Substitutions in a minibinder against a ferritin-like diiron protein

A tyrosine, flanked by methionines and histidines, stands out on the helical face studied here. The face belongs to a ferritin-like diiron domain-containing protein from Pseudomonadota. All structures and binding effects described below are computed predictions, not measurements.

Target sequence: MSYTMPEFLAHAIAMEREAAERYLELADMMEAHNNLEVASLFRDMVRYSNMHGDSIVERAAGHELPRLKSWQYRWVAPTEVGDEDAFDYTMNAWQALEYARENEARAMNFYRTVSETSTDPEIKTLAMEFATEEADHTMALDKMIAQTQRP

Starting binder, 64 residues: RRELRLDLDDEEERAFLSAARRYRRAKERGDDAAAAMALFSIGLLLFAAGPDKYRRFIEYIRSQ

A model of the two together, with the target as the first chain:
Amino acid sequence: MSYTMPEFLAHAIAMEREAAERYLELADMMEAHNNLEVASLFRDMVRYSNMHGDSIVERAAGHELPRLKSWQYRWVAPTEVGDEDAFDYTMNAWQALEYARENEARAMNFYRTVSETSTDPEIKTLAMEFATEEADHTMALDKMIAQTQRP
Amino acid sequence: RRELRLDLDDEEERAFLSAARRYRRAKERGDDAAAAMALFSIGLLLFAAGPDKYRRFIEYIRSQ
């Protein structure tokens, strides 16, 4: 309800760029731990996130996009108990997939909420399309998590 | 006549058909970016459902 098209597009772009950065970090982490299949998946997600973000930037051509604050789009850090300096060494494949899944679900929920509450038919349609894409990612990650043995 | 059979569970099938519809609609309106994104989603869903299902989908697409 409160989003204008430039605000919505800016938010979506920022979320995709955030996702690309996080997936790159996860891919590097999985590769360093010799989890090459999961690393490859996360690298594919980097490519998707950049492709989607670029598409939204192109749709935003001609708009002046507002600047966002980082807390509006940044991935939530994993729930943890213990030493934060050990993030790279404590996250196994299962934890990395869960972390990604949680944030894809947050993106999905954001888009669903925008679609449900916006009064702009174009925003409602776009947000529902984006929510559907994020739901596909969430479901795929759920399947991968189910196939991954918990250490 | 060649048909693609993937043996998906109900949840996988709903997601696959949804993504396939998005791909078809994107192609019909000439939206190459949307088509590419829908195709990525199909690939991801199939890979998660089983790597052989992803391979069969790719082979099917190439045969069209």

At the start, the binder's second helix lays M37 and F40 against that tyrosine, target Y48, and continues across the site with S41, L44, L45, F47 and A48. Binder D9, in a loop, and E11 and E12, in the first helix, form salt bridges with target K143, while binder R22 pairs with target E133 and D136. Each mutant is made from and compared with the reference, the best design so far.

Which tag fits the predicted binding of the mutant with M to Y at position 37: better, worse or tie?

Result: Worse. In the reference, M37 lies against target Y48, M51 and H52. The mutant cannot be placed reliably on the target, so there are no new contacts to interpret. A rigid ring may fit this spot less well than a flexible chain.

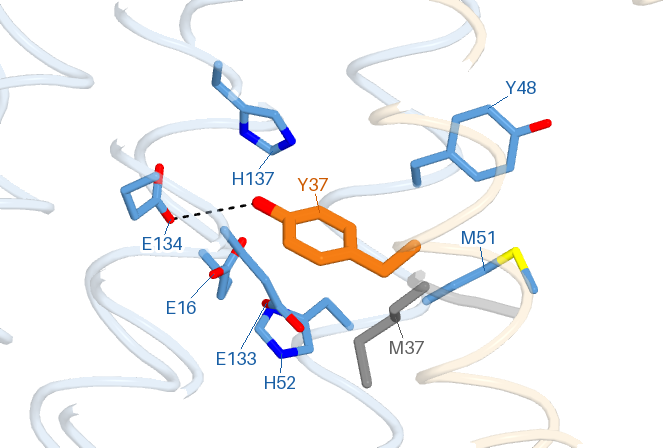
M to Y at position 37, with the old side chain gray, the new one orange and target residues, including Y48, M51 and H52, blue. Here and below, any dashes link polar atoms that lie close in one sampled model; the discussion ignores those that don't recur across predictions.

Is the mutant with E to K at position 11 and A to G at position 36 predicted to bind better or worse than the reference?

Result: Neither, it is about the same. K11 gives up the salt bridge to target K143 and only grazes M139, while G36, like the alanine, just brushes target M51. Binder F40 gains contact with target H137. The lost bridge seems dispensable, perhaps because other binder acids pair with K143. Neither substitution is kept.

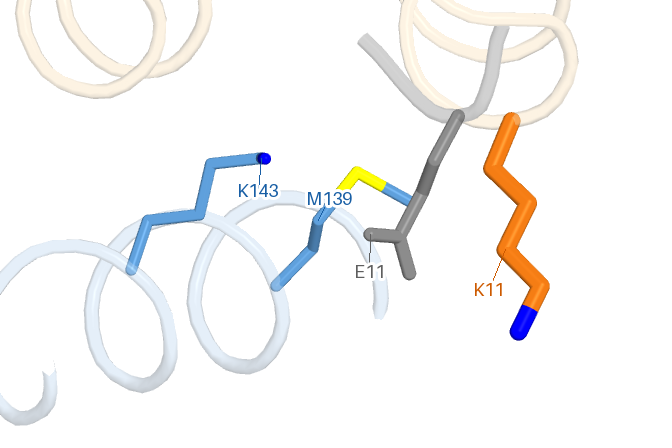
E to K at position 11, with target M139 and K143.

Is F to K at position 47 a predicted improvement over the reference?

Result: Yes, an improvement. The phenylalanine rests against target E37 and M144, whereas the lysine forms a salt bridge with target D44. A positive charge probably suits this acidic stretch better than a hydrophobic ring does. K47 joins the reference.

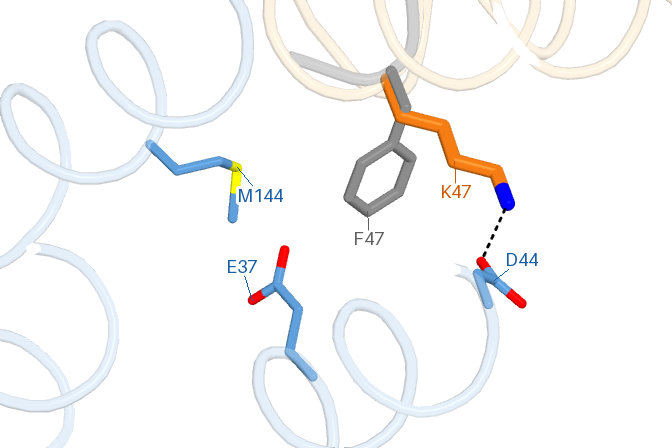
F to K at position 47, with target E37, D44 and M144.

Better, worse or tie: what is the prediction for E to D at position 12 together with L to F at position 44?

Result: Better. D12 preserves the glutamate's packing and salt bridge with target K143. F44 keeps the leucine's contacts with target M45, H137 and A140 and also reaches L41, L141 and M144. Fuller hydrophobic packing is a tempting explanation, but this mutant cannot separate the two substitutions. Both are carried forward.

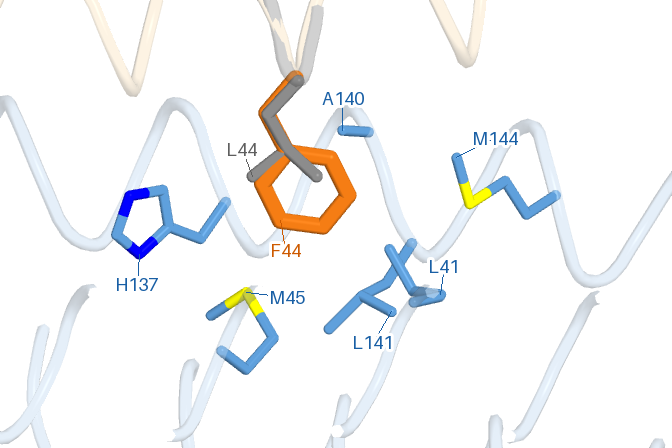
L to F at position 44, with target L41, M45, H137, A140, L141 and M144.

Suppose you could order the mutant with M to R at position 37. Should you expect better or worse binding?

Result: Better; predicted binding improves. Arginine retains the contacts with target Y48, M51 and H52, extends to F130 and E133, and forms salt bridges with E129 and E133. Its long stem seems to stand in for methionine while its tip reaches the acids. Binder S41 moves its hydrogen bond from target E133 to D136, and binder R22 releases E133. This mutant becomes the reference.

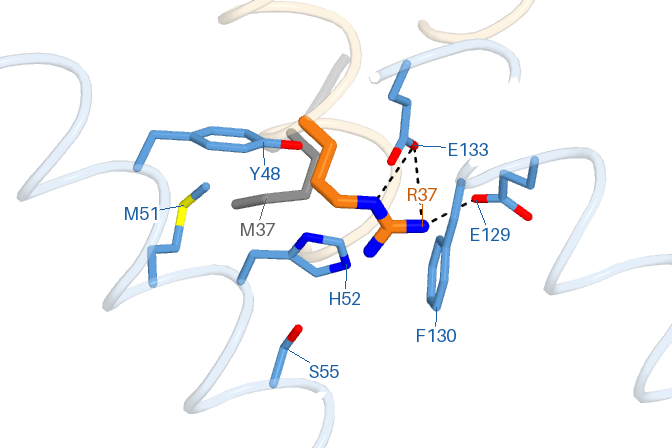
M to R at position 37, with target Y48, M51, H52, E129, F130 and E133.

Does F to E at position 40 improve predicted binding?

Result: No, it is a large step backward. F40 sits among target D44, M45, Y48 and H137. Of these, glutamate keeps only Y48, though it meets M51 and forms a salt bridge with R47. Binder F44 also loses target L141 and M144, and binder D9 loses K143. The new charge pair apparently cannot replace the ring's packing.

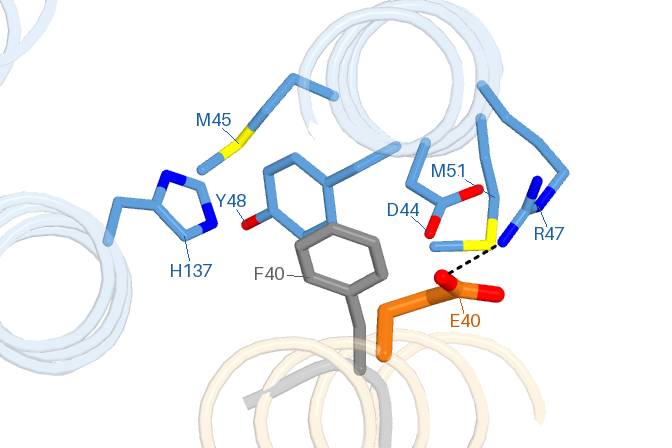
F to E at position 40, with target D44, M45, R47, Y48, M51 and H137.

How would you tag the prediction for A to L at position 15 plus R to K at position 37: better, worse or tie?

Result: Worse, by a wide margin. Lysine keeps the salt bridges to target E129 and E133 but loses M51 and F130. L15 touches target M139, as alanine does, while binder E11 and L45 lose that contact. This mutant alone cannot show which substitution is responsible, and neither is kept.

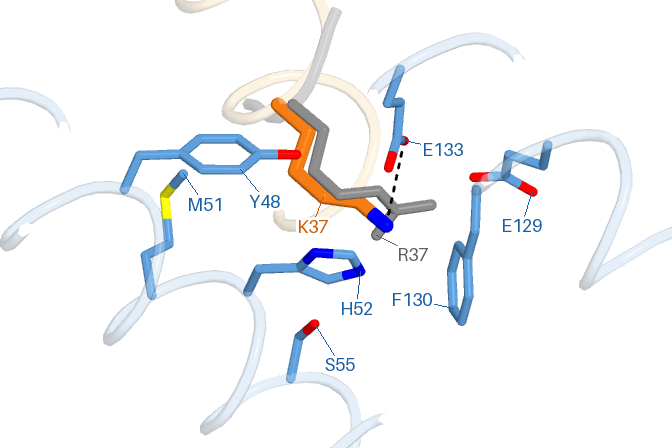
R to K at position 37, with target Y48, M51, H52, E129, F130 and E133.

Does the mutant with F to L at position 44 bind better or worse in the model?

Result: Neither, it is about the same. The restored leucine holds target M45, H137 and A140 and gives up L41, L141 and M144. The ring's extra reach thus seems to add little in this background, which cautions against crediting it for the earlier gain made alongside D12. The reference keeps F44.

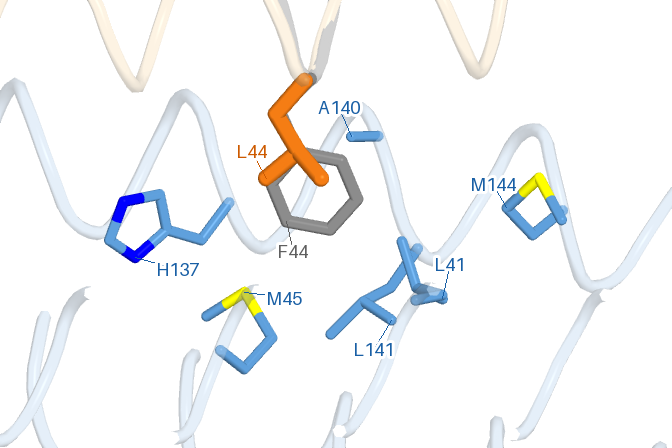
F to L at position 44, with target L41, M45, H137, A140, L141 and M144.

Is the mutant with A to D at position 33 and A to R at position 48 a predicted improvement?

Result: No, it is far worse. In the reference, A33 skims target S55, and A48 nestles against A140 and M144, with a backbone hydrogen bond to Q147. The mutant yields no trustworthy complex. Arginine may be too large for position 48, but the aspartate could also contribute.

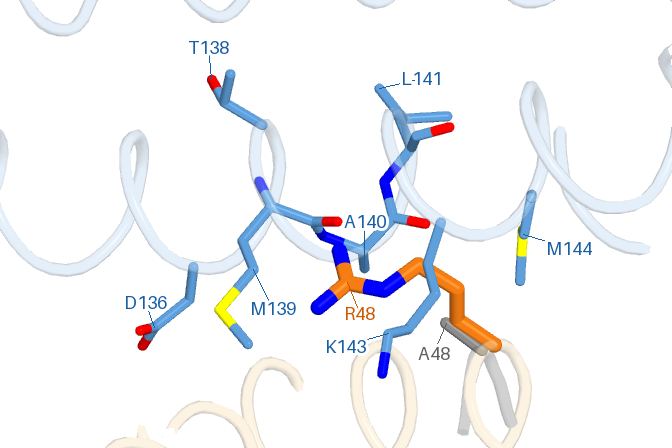
A to R at position 48, overlaid on the reference pose, with target residues including A140, K143 and M144.

Which predicted tag belongs to A to S at position 34 with F to I at position 44: better, worse or tie?

Result: Tie. Serine turns a marginal contact with target E129 into a hydrogen bond. Isoleucine retains only target H137 and A140, and binder A48 picks up K143. The substitutions may each matter little or may offset one another. The reference is unchanged.

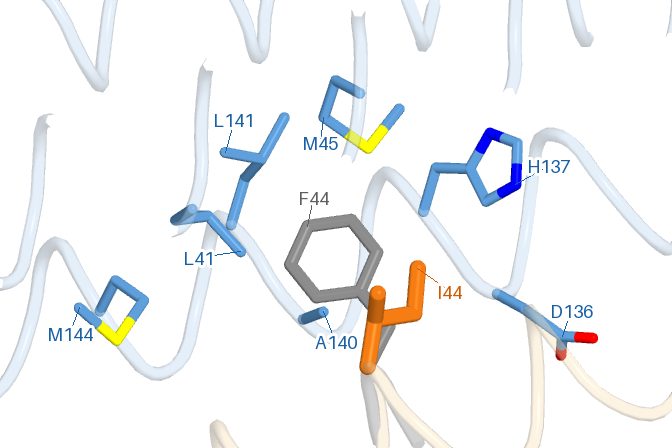
F to I at position 44, with target residues including M45, H137, A140 and M144.

Would you expect the mutant with A to I at position 34 to bind better or worse?

Result: Worse; predicted binding drops. Isoleucine presses against target E129, which alanine hardly reaches, and binder R37 loses target F130. A bulky, branched group beside the acid may disturb the seating of the arginine.

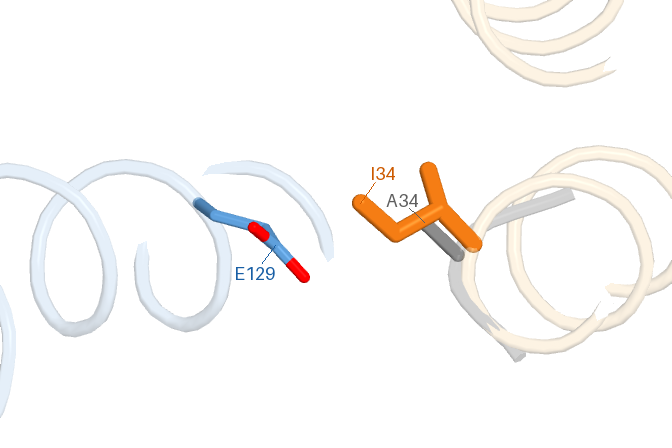
A to I at position 34, with target E129.

Is E to N at position 11 an improvement in predicted binding?

Result: No, it is on par. In this reference, E11 leans on target M139 and no longer bridges to K143. Asparagine makes only glancing contact with M139. As with lysine earlier, the tie suggests that this side chain contributes little. E11 stays.

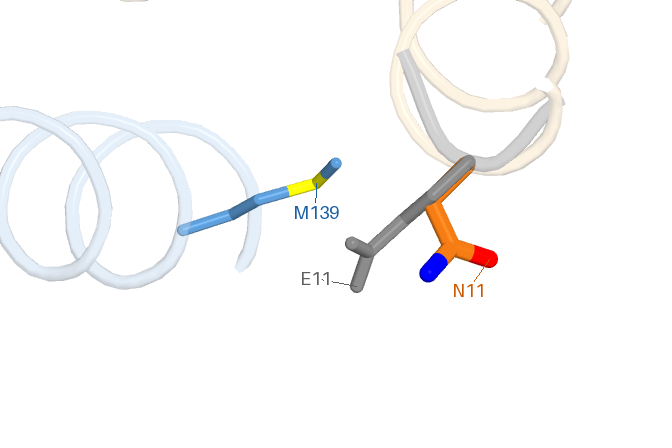
E to N at position 11, with target M139.

Better, worse or tie: how is A to L at position 15 predicted to fare on its own?

Result: Tie. Leucine again takes over the alanine's contact with target M139 while binder E11 and L45 lose theirs, and it is not adopted. Since that exchange appears harmless, the earlier double mutant's large drop points to R to K at position 37. Salt bridges alone seem insufficient there.

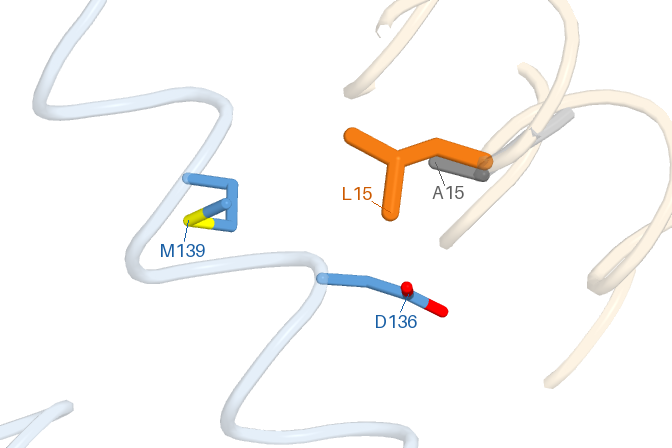
A to L at position 15, with target D136 and M139.

If you order the mutant with A to L at position 48, should you expect better or worse binding?

Result: Worse; predicted binding drops sharply. Leucine still touches target A140 and M144 and adds L41, but the backbone hydrogen bond to Q147 disappears. Along the helix, binder A36, R37 and F40 lose target M51, F130 and H137, respectively. Extra bulk at this close approach probably shifts the whole helix.

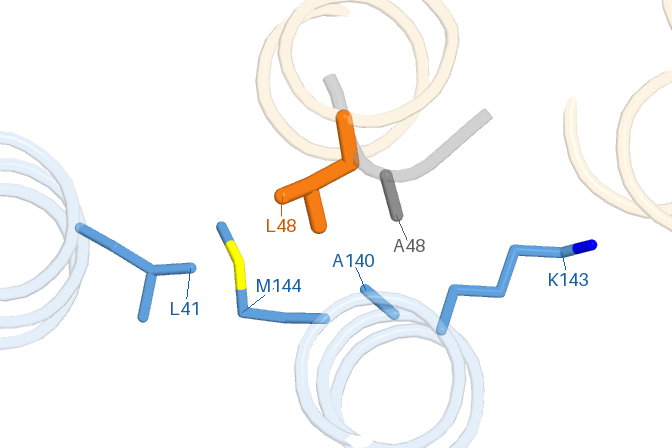
A to L at position 48, with target L41, A140, K143 and M144.

Does R to Q at position 37 improve on the reference in the model?

Result: No, it is a major setback. Glutamine stays against target Y48 and H52 and hydrogen-bonds to S55, but forfeits M51, F130 and the salt bridges to E129 and E133. Binder R22 and S41 return to target E133 without making up the loss. The shorter, neutral side chain likely lacks both the reach and the charge that serve arginine.

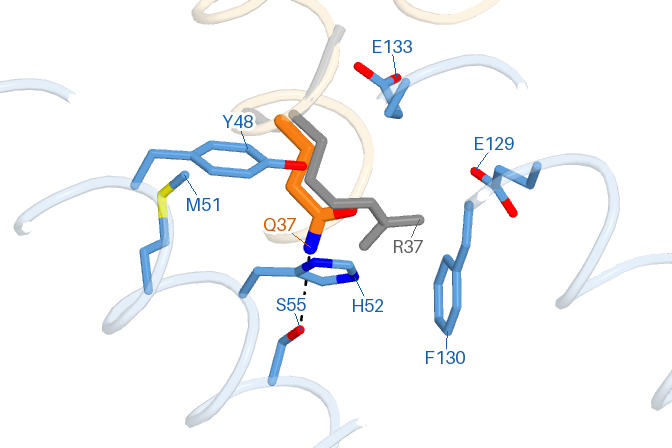
R to Q at position 37, with target residues including Y48, H52, S55, E129 and E133.

What tag does the prediction give F to H at position 44 combined with A to W at position 48: better, worse or tie?

Result: Worse, and greatly so. Both reference residues touch target A140 and M144, but the mutant has no dependable bound arrangement to compare. Crowding by tryptophan would agree with the other enlargements at position 48, although a polar histidine in a largely hydrophobic patch may also hurt.

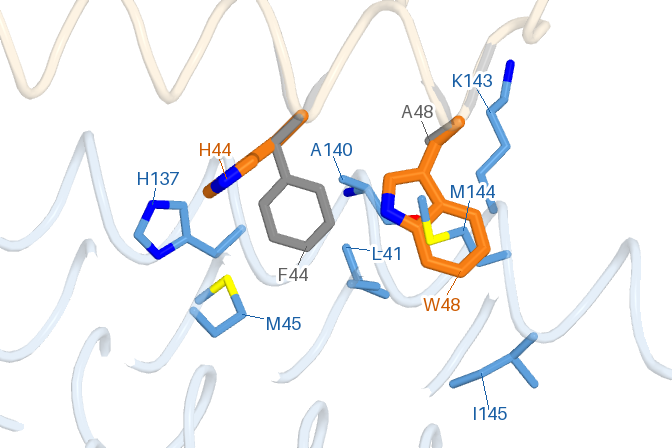
F to H at position 44 and A to W at position 48, overlaid on the reference pose, with target residues including M45, H137, A140 and M144.

Is the mutant with R to M at position 22 expected to bind better or worse?

Result: Worse; predicted binding falls steeply. R22 reaches from the first helix to lie on target T132 and pair with D136. With methionine, the binder's placement becomes uncertain. The uncharged side chain cannot make that salt bridge, which may be needed to anchor this helix.

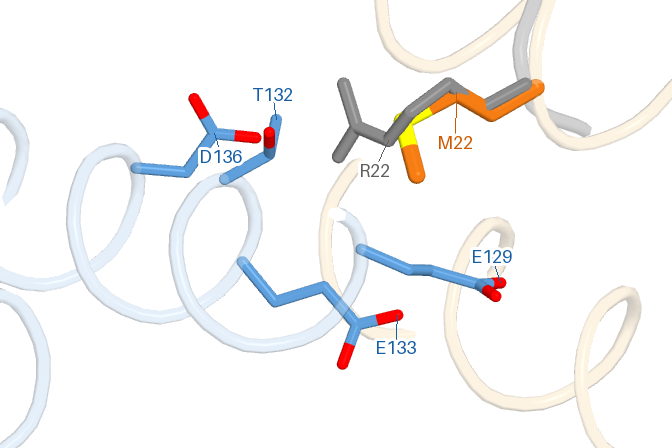
R to M at position 22, with target E129, T132, E133 and D136.

Is F to Q at position 40 a predicted improvement?

Result: No, it is a long step backward. Glutamine keeps target Y48 and hydrogen-bonds to H137, but leaves D44 and M45. Binder D12, R37 and F44 also shed some packing. Because neutral glutamine fares badly, as glutamate does, the missing ring is a likelier cause than charge.

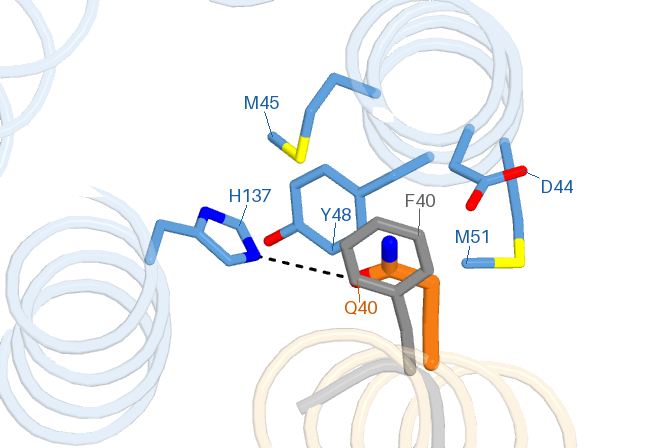
F to Q at position 40, with target D44, M45, Y48, M51 and H137.

Better, worse or tie: what is predicted for R to H at position 37?

Result: Worse, by a large margin. Arginine spans from target Y48 to E129 and E133, whereas the histidine mutant finds no reliable position on the target. A short, mostly neutral ring probably cannot reproduce that combination of packing and charge pairing.

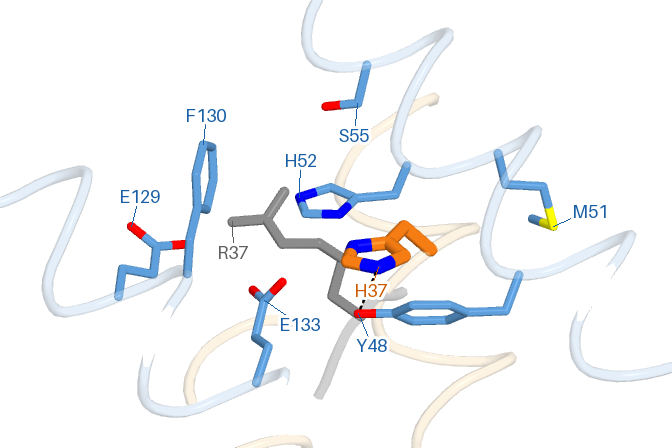
R to H at position 37, with target Y48, M51, H52, E129, F130 and E133.

The best design overall carries E to D at position 12, M to R at position 37, L to F at position 44 and F to K at position 47. It is predicted to bind far better than the start, and its interface is modelled with confidence.

Final sequence: RRELRLDLDDEDERAFLSAARRYRRAKERGDDAAAARALFSIGFLLKAAGPDKYRRFIEYIRSQ

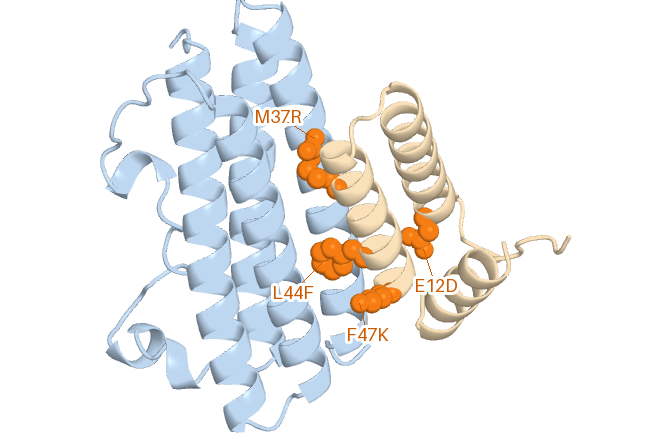
The final complex, with the target pale blue, the binder pale orange and the side chains that differ from the start as orange spheres.

For this target, the predictions favor a hydrophobic helix face with positive charges placed at the target's acids. Binder position 37 does best with arginine, which lies along target Y48, M51, H52 and F130 and pairs with E129 and E133. Position 22 favors arginine for target D136, and position 47 favors lysine for target D44. Position 40 favors phenylalanine against target M45 and Y48, and position 48 a small alanine against target A140 and M144.

Elsewhere the predictions allow more freedom. Binder position 44 accepts phenylalanine or leucine, and isoleucine at least alongside S34, while positions 11 and 15 tolerate the substitutions tried. Binder D9 and D12 pair with target K143, though their separate worth is untested. The predictions advise against bulk at position 48, isoleucine at 34, polar replacements for the ring at 40, removal of the charge at 22, and tyrosine, histidine, glutamine or, by inference, even lysine at 37.